# Substitutions in an antibody against bovine peptidoglycan recognition protein 1

The target, from the amidase domain of bovine peptidoglycan recognition protein 1: QPVRYVVVSHTAGSVCNTPASCQRQAQNVQYYHVRERGWCDVGYNFLIGEDGLVYEGRGWNTLGAHSGPTWNPIAIGISFMGNYMHRVPPASALRAAQSLLACGAARGYLTPNYEVKGHRDVQQTLSPG

The starting antibody Fv: VH: QVQLQESGPGLVKPSETLSLTCTVSGFSITNAAYHWVRQAPGKGLEWLGVITYDGDTEYNTPFTSRLTISVDTSKNQFSLKLSSVTAADTAVYYCARISRGDYDHWGQGTLVTVSS VL: EIVLTQSPDFQSVTPKEKVTITCRASQSVDTVLHWYQQKPDQSPKLLIKHANELESGIPSRFSGSGSGTDFTLTINSLEAEDAATYYCQQLYSGPVTFGQGTKLEIK

Computed backbone of the complex, before any changes:
Amino acid sequence: QPVRYVVVSHTAGSVCNTPASCQRQAQNVQYYHVRERGWCDVGYNFLIGEDGLVYEGRGWNTLGAHSGPTWNPIAIGISFMGNYMHRVPPASALRAAQSLLACGAARGYLTPNYEVKGHRDVQQTLSPG
Amino acid sequence: QVQLQESGPGLVKPSETLSLTCTVSGFSITNAAYHWVRQAPGKGLEWLGVITYDGDTEYNTPFTSRLTISVDTSKNQFSLKLSSVTAADTAVYYCARISRGDYDHWGQGTLVTVSS
Amino acid sequence: EIVLTQSPDFQSVTPKEKVTITCRASQSVDTVLHWYQQKPDQSPKLLIKHANELESGIPSRFSGSGSGTDFTLTINSLEAEDAATYYCQQLYSGPVTFGQGTKLEIK
């Protein structure tokens, strides 16, 4: 079934800006989640790097572990790799996220009127329409 | 095709442990969250807790000291244990699966009576 | 925890009439509110998800509306088979909670 909600967060960890460093960073986040949290995979459905690329975590079809057991079934979790407490992700990362969500809606993984939850600066950019 | 079936003793003595199993058939237990909900005779629905296939749990506040929910992926089952039961725990117990937003499958429910 | 209060508790209704059931949340649940139907000796059945989204296989006479704290389930042109108890449920914030239920009977 299509998902109504998208939760946007960040890893609060190291930034990466090349495909090689971002692939390694996505693997590091996965390693932490599997080893230290005891999960079967990285908790996010997708990760986004400052290299402008999308890294598949659990993907569209697998339940995430990003927002707790009641929200995980109703939301797709995407995470920007880096610490964005006080800064907005760069345009390259935001454009990658926009393309990902547009593709998800077009392919029926997200409802056409999906709702983005997260910091308001990111919500406007990633919301449909 | 997709089914959830509760099983376990229908009668439990006070102070003992109520133990139920939910067997999932028609698909793998993975990729979902599994809830226990109960309904005392003539009363409304009461949420007990949830477990994800990864083992993350959350319990309703009144039950945190007595309730354990667990999952066994090799048996395609998840289970409930409620310790130190009283007559107030007499209810129909339901297991339910949430995938992609909602409880999309419920078991038939099983009545558990707590009586001496 | 978020308390859901339904109104009315009970209603006796005539077939073909419009029925409105309300659910008020003690704090905002955004759109993460669902409606269930339960007939005697049966499991709950999902009718409406995310406040206003009709579940597959549910008759179009059922609809939902609202967001935040005030929600409505509407049955347009009631049928005899709609006699049941109806519950709202929020998944916005743990613990998960249900309304107290609304019992509909046919006159």

Antibody residues carry H: (heavy) or L: (light), and unprefixed residues are the target's. Numbering is sequential along each chain and follows no antibody scheme.

The site is mostly loops. The heavy chain meets Trp39, Arg58, Trp60 through Leu63, Pro69 and Pro73, while the light chain reaches Gln1, Arg4, Tyr5, Trp71, Ile74, Glu115 and Lys117.

Every structure and outcome here comes from computation, with no assay behind it. Each candidate makes one substitution in the incumbent, the best design so far.

## L:Lys49 to Asp

L:Lys49, a framework residue, hydrogen-bonds to Gln1. Is aspartate predicted to be affinity-enhancing, affinity-reducing or neutral?

Result: Affinity-reducing, by prediction. L:Asp49 forms a salt bridge with Arg4, but the Gln1 bond and some light-chain contacts with Tyr5 and Trp71 disappear. Since L:Glu53 already pairs with Arg4, another acid may add little.

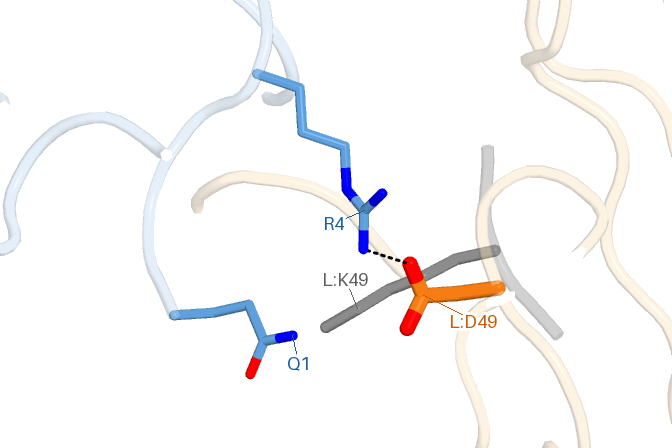
L:Lys49 to Asp beside Gln1 and Arg4, with the old side chain gray, the new one orange and target residues blue. Only one of the repeated predictions is pictured each time, with dashes for its possible hydrogen bonds; some don't hold up in repeat predictions, and the text doesn't count them.

## H:Asn31 to Met

In CDR-H1, H:Asn31 hydrogen-bonds to the backbone of Asn61 and Leu63 and rests against Thr62. Is this candidate likely to gain or lose affinity?

Result: Likely to lose it, though the prediction leaves some doubt. Methionine only grazes these residues, and its side chain cannot replace the amide's hydrogen bonds.

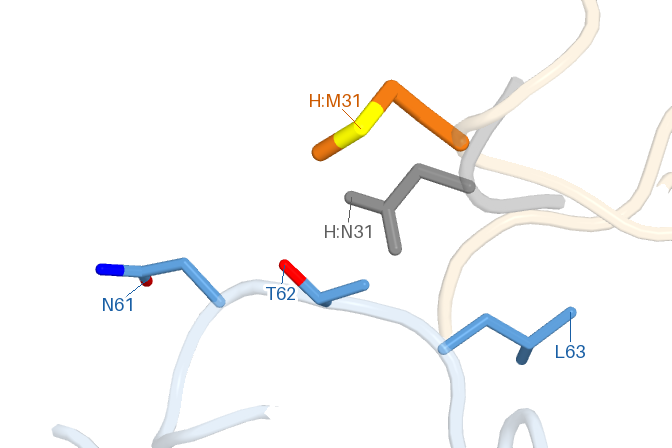
H:Asn31 to Met with Asn61, Thr62 and Leu63.

## L:Asp30 to Ser

L:Asp30 in CDR-L1 forms a salt bridge with Lys117 and lies near the similarly charged Glu115. What is the expected affinity change?

Result: A predicted increase, making this the incumbent. Serine hydrogen-bonds to Lys117, probably preserving a useful contact while relieving repulsion from Glu115.

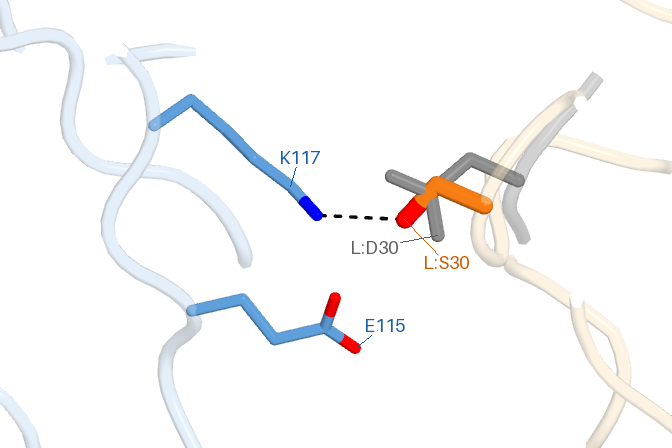
L:Asp30 to Ser with Glu115 and Lys117.

## H:Tyr103 to Met

H:Tyr103 in CDR-H3 makes no consistent target contact. Does methionine improve or worsen predicted binding?

Result: It worsens it. Methionine finds no lasting partner either, and neighboring contacts shift, with H:Ile98 leaving Pro73. The effect may be indirect, through loop shape.

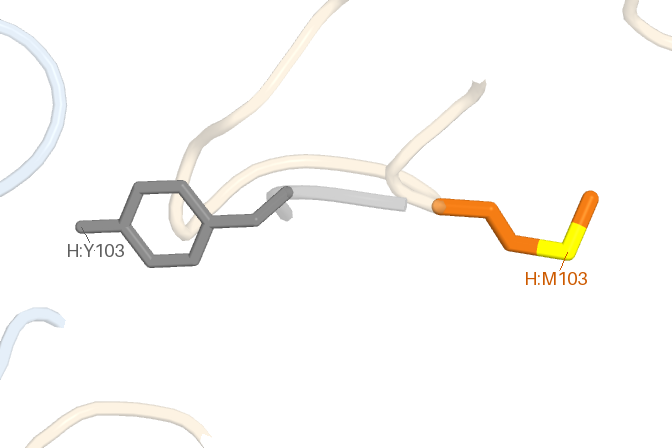
H:Tyr103 to Met, with the old binder laid onto the new pose and no target residue close enough to draw.

## H:Asp102 to Tyr

H:Asp102 in CDR-H3 just brushes Gln1. Should we expect tyrosine to enhance affinity, reduce it or be neutral?

Result: A large predicted reduction. The candidate has no reliably modelled pose, so contacts cannot explain the loss. The loop may need the aspartate's charge or smaller size.

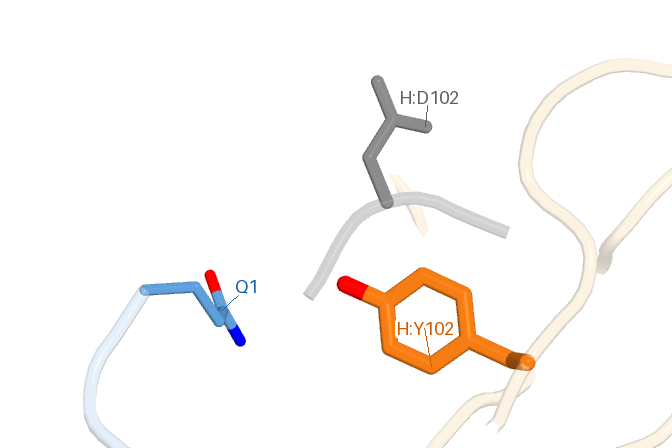
H:Asp102 to Tyr near Gln1, with the old binder laid onto the new pose.

## L:Thr31 to Ser

L:Thr31 in CDR-L1 hydrogen-bonds to Tyr5 through backbone and side chain, and both bonds to and leans against Glu115. Is serine likely to gain or lose affinity?

Result: It is predicted to lose affinity. The residue's hydrogen bonds survive, but its packing against Glu115 goes, as does the L:Asn52 bond to Arg4. Threonine's methyl group seems to matter.

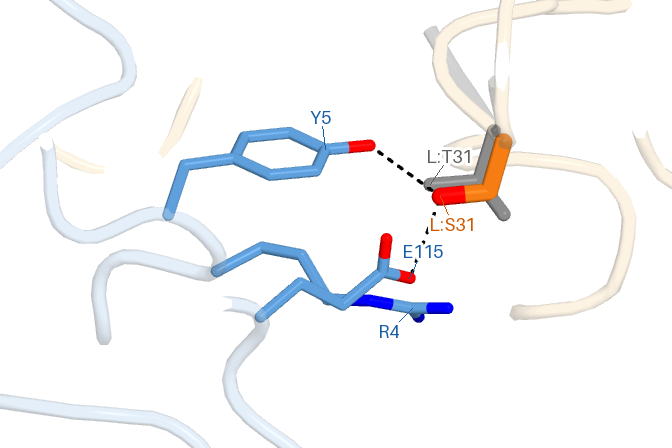
L:Thr31 to Ser with Arg4, Tyr5 and Glu115.

## H:Gly101 to Asn

In the incumbent, H:Gly101 of CDR-H3 only skims Pro73. What affinity change is expected from asparagine?

Result: A predicted decrease. H:Asn101 bonds to the backbone of Pro2 and Pro73, but contacts elsewhere with Leu63, Asn61 and Tyr5 are lost. Accommodating it may cost more than the new bonds return.

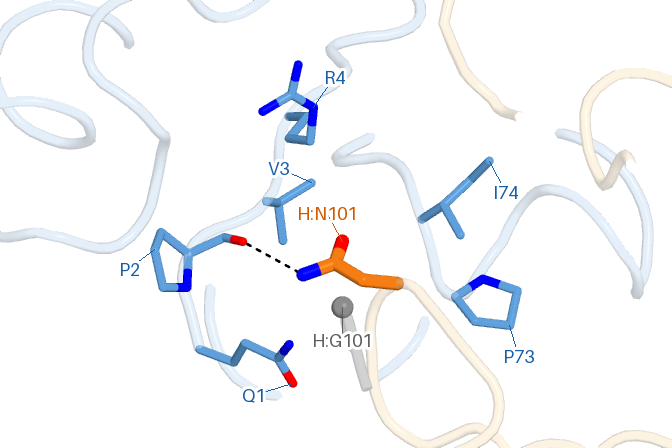
H:Gly101 to Asn with Gln1 through Arg4, Pro73 and Ile74.

## H:Ser99 to Gly

H:Ser99 in CDR-H3 has no regular partner on the target. Does glycine improve or worsen modelled binding?

Result: Neither; it looks neutral, and the incumbent stays. Glycine lightly touches Pro73, and the serine side chain appears dispensable.

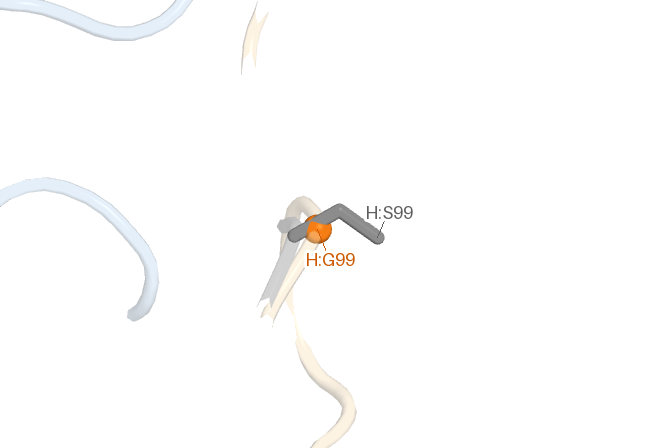
H:Ser99 to Gly, with no target residue close enough to draw.

## H:Tyr103 to Leu

H:Tyr103 still lacks a stable target contact. Is leucine predicted to be affinity-enhancing, affinity-reducing or neutral?

Result: Neutral, so tyrosine stays. Leucine grazes Ile74. Its branched side chain may support the loop better than flexible methionine, though the contacts do not settle this.

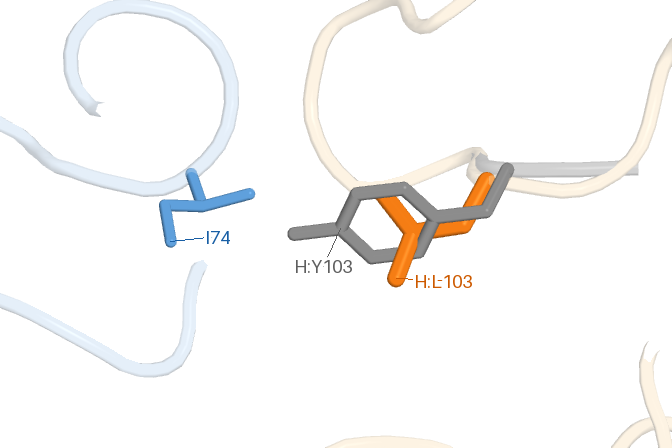
H:Tyr103 to Leu beside Ile74.

## H:Gly101 to Thr

H:Gly101 makes only glancing contact with Pro73. Is threonine likely to gain or lose affinity?

Result: Likely neither; predicted affinity holds, and glycine stays. Threonine brushes Gln1 and Asn61, while H:Arg100 gains bonds to the target backbone. Size alone therefore seems not to explain the asparagine result.

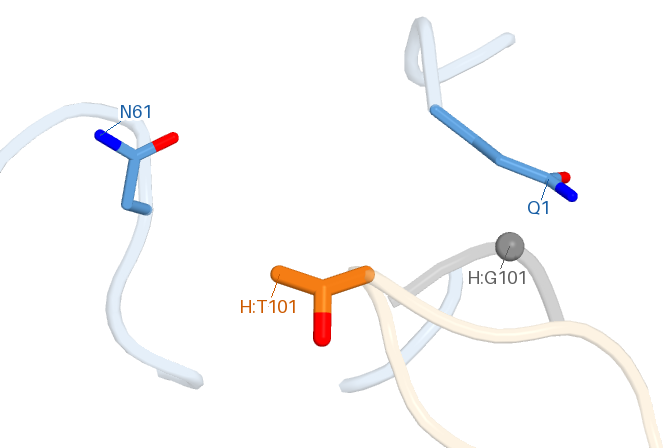
H:Gly101 to Thr near Gln1 and Asn61, with the old binder laid onto the new pose.

## H:Arg100 to Lys

H:Arg100 in CDR-H3 lies against Val3 and Asn61 and hydrogen-bonds to the Trp60 backbone. What is the expected affinity change?

Result: None to speak of is predicted, and arginine stays. Lysine keeps the packing and bonds instead to the backbone of Asn61 and Pro73, suggesting that arginine's guanidinium group is not essential.

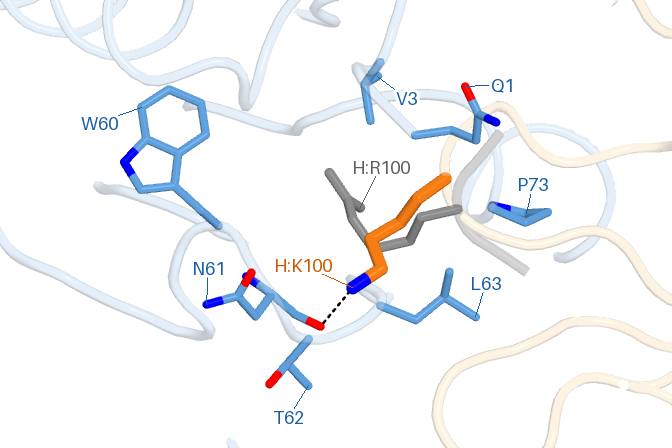
H:Arg100 to Lys with Gln1, Val3, Trp60 through Leu63 and Pro73.

## L:Thr31 to Gly

L:Thr31 engages both Tyr5 and Glu115, which sit on target strands. Does glycine improve or worsen predicted binding?

Result: It worsens it. Glycine scarcely reaches Tyr5, and L:Ser30 switches its bond from Lys117 to Glu115. Losing threonine's hydrogen bonds and packing is the likely cause.

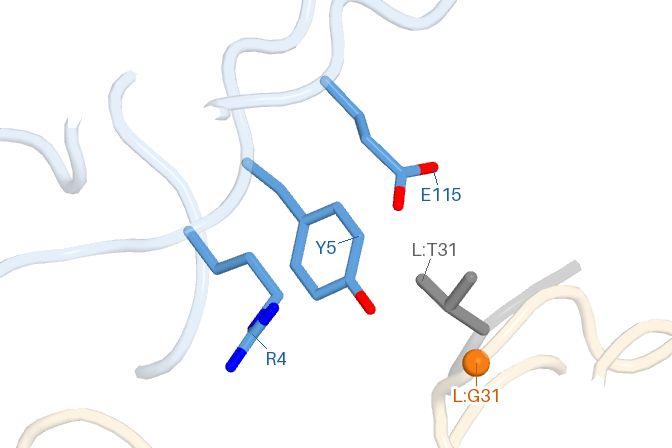
L:Thr31 to Gly with Arg4, Tyr5 and Glu115.

## H:Tyr53 to Asn

H:Tyr53 in CDR-H2 rests on Leu63. Is asparagine expected to enhance affinity, reduce it or be neutral?

Result: Neutral in the prediction, so tyrosine remains. Asparagine hardly contacts Leu63, but new packing elsewhere against Trp39, Thr70 and Pro73 may compensate.

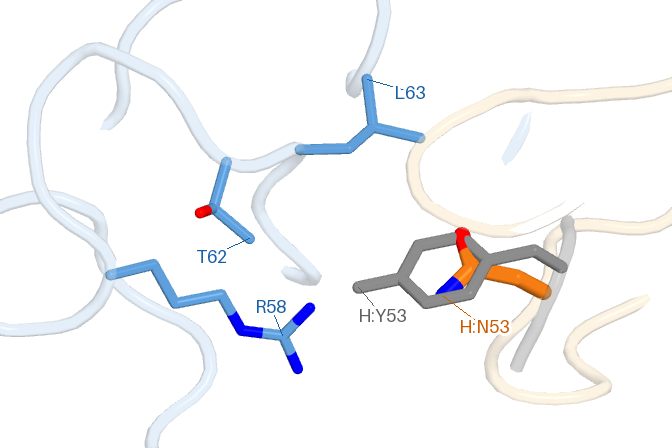
H:Tyr53 to Asn with Arg58, Thr62 and Leu63.

## L:Thr31 to Ile

L:Thr31 offers Tyr5 and Glu115 a hydroxyl on a branched side chain. Is isoleucine likely to gain or lose affinity?

Result: A loss is predicted. Isoleucine sits against Tyr5 without the hydrogen bonds, and L:Ser30 lets go of Lys117. Branching without the hydroxyl appears insufficient.

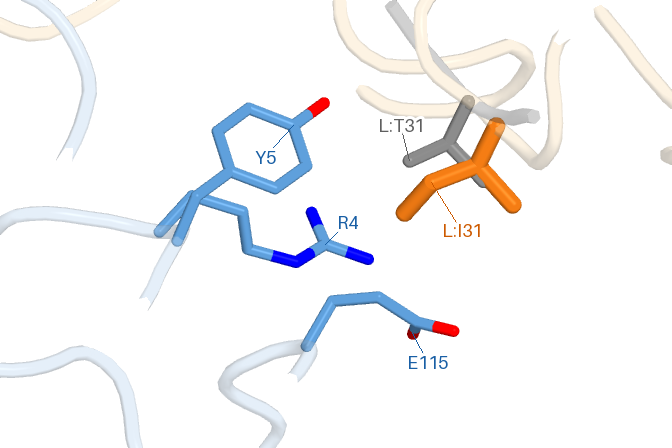
L:Thr31 to Ile with Arg4, Tyr5 and Glu115.

## H:Arg100 to Leu

H:Arg100 contacts Val3, Asn61 and the Trp60 backbone. What affinity change is expected from leucine?

Result: A predicted increase, and this candidate becomes the incumbent. Leucine nestles against Val3, Asn61 and Leu63, while its backbone bonds to those of Gln1 and Pro73. This partly nonpolar patch probably suits a compact hydrophobic group better than a long, charged arginine or lysine.

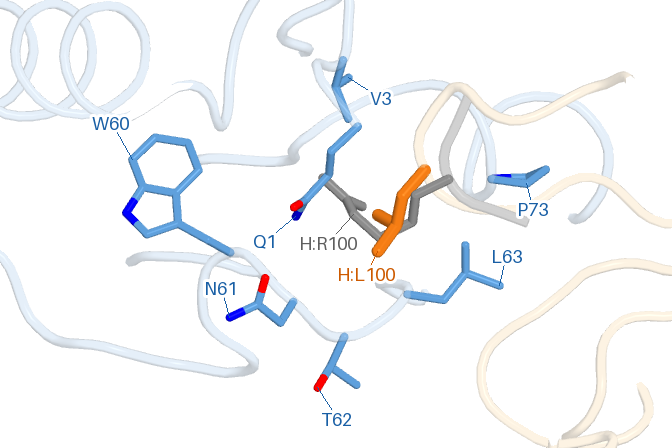
H:Arg100 to Leu with Gln1, Val3, Trp60 through Leu63 and Pro73.

## H:Thr57 to Ser

H:Thr57 in CDR-H2 is in marginal contact with Pro69. Does serine improve or worsen modelled binding?

Result: Neither, and threonine stays. Serine touches Pro69 just as lightly, so the methyl group probably contributes little here.

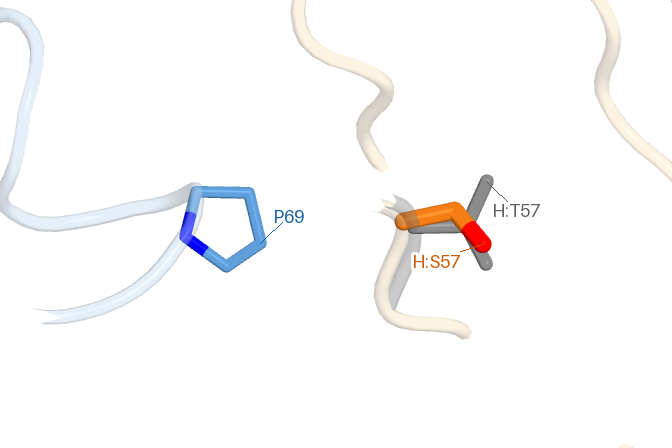
H:Thr57 to Ser beside Pro69.

## H:Ile98 to Arg

H:Ile98 in CDR-H3 presses against Pro73, on a target helix. Is arginine predicted to be affinity-enhancing, affinity-reducing or neutral?

Result: Affinity-enhancing, by prediction, and it is carried forward. Arginine keeps the Pro73 packing without forming a salt bridge to the target, so its own contacts do not explain the gain. The benefit may be indirect: H:Asp54 picks up contacts with Trp39 and Cys40 and regains an Arg58 salt bridge lost when H:Leu100 arrived.

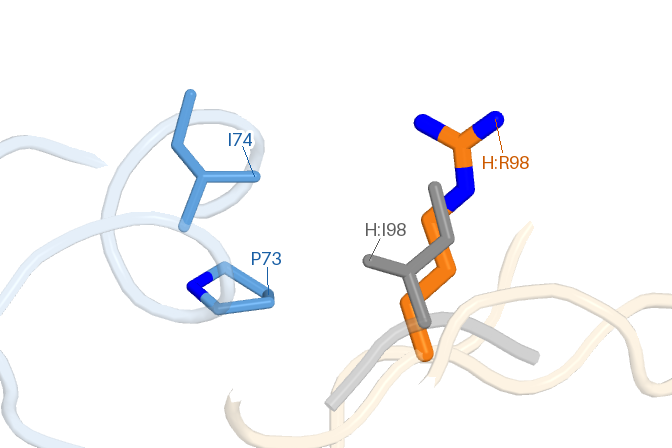
H:Ile98 to Arg with Pro73 and Ile74.

## The final design

The best design combines L:Asp30 to Ser, H:Arg100 to Leu and H:Ile98 to Arg. It is predicted to bind far better than the start, with a confidently modelled interface.

Its sequence: VH: QVQLQESGPGLVKPSETLSLTCTVSGFSITNAAYHWVRQAPGKGLEWLGVITYDGDTEYNTPFTSRLTISVDTSKNQFSLKLSSVTAADTAVYYCARRSLGDYDHWGQGTLVTVSS VL: EIVLTQSPDFQSVTPKEKVTITCRASQSVSTVLHWYQQKPDQSPKLLIKHANELESGIPSRFSGSGSGTDFTLTINSLEAEDAATYYCQQLYSGPVTFGQGTKLEIK

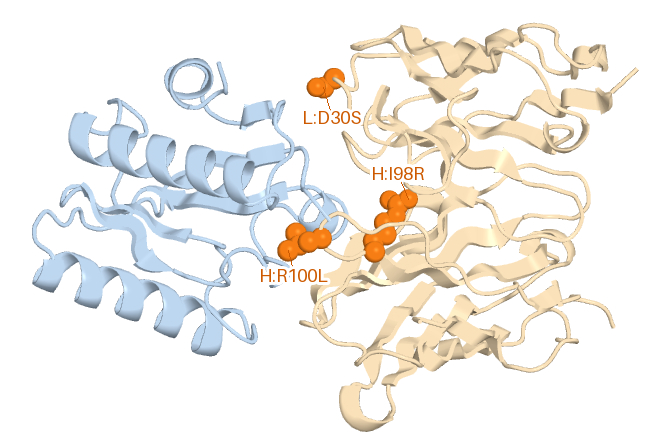
The final complex, with the target pale blue, the binder pale orange, and the side chains of L:Ser30, H:Arg98 and H:Leu100 as orange spheres.

## What this target wants

In CDR-L1, the predictions favor small, uncharged polar residues facing Tyr5, Glu115 and Lys117. Serine beats aspartate at L:30, and threonine beats serine, glycine and isoleucine at L:31, apparently because it supplies both hydroxyl and methyl.

In CDR-H3, they favor hydrophobic leucine at H:100, among Val3, Asn61 through Leu63 and Pro73. They also favor arginine at H:98 against Pro73, for less clear reasons.

Around these, the H:Asn31 amide bonds to target backbone and is probably worth keeping. The modelled interface also uses acids at H:54 and L:53 for Arg58 and Arg4, and rings at L:50 and L:92 for Tyr5 and Trp71, although no candidate tests these positions.

The predictions argue against aspartate at L:49, asparagine at H:101, methionine at H:103 and, most strongly, tyrosine at H:102. Even residues that hardly touch this target can matter, and a new bond is best judged alongside what the rest of the interface gives up.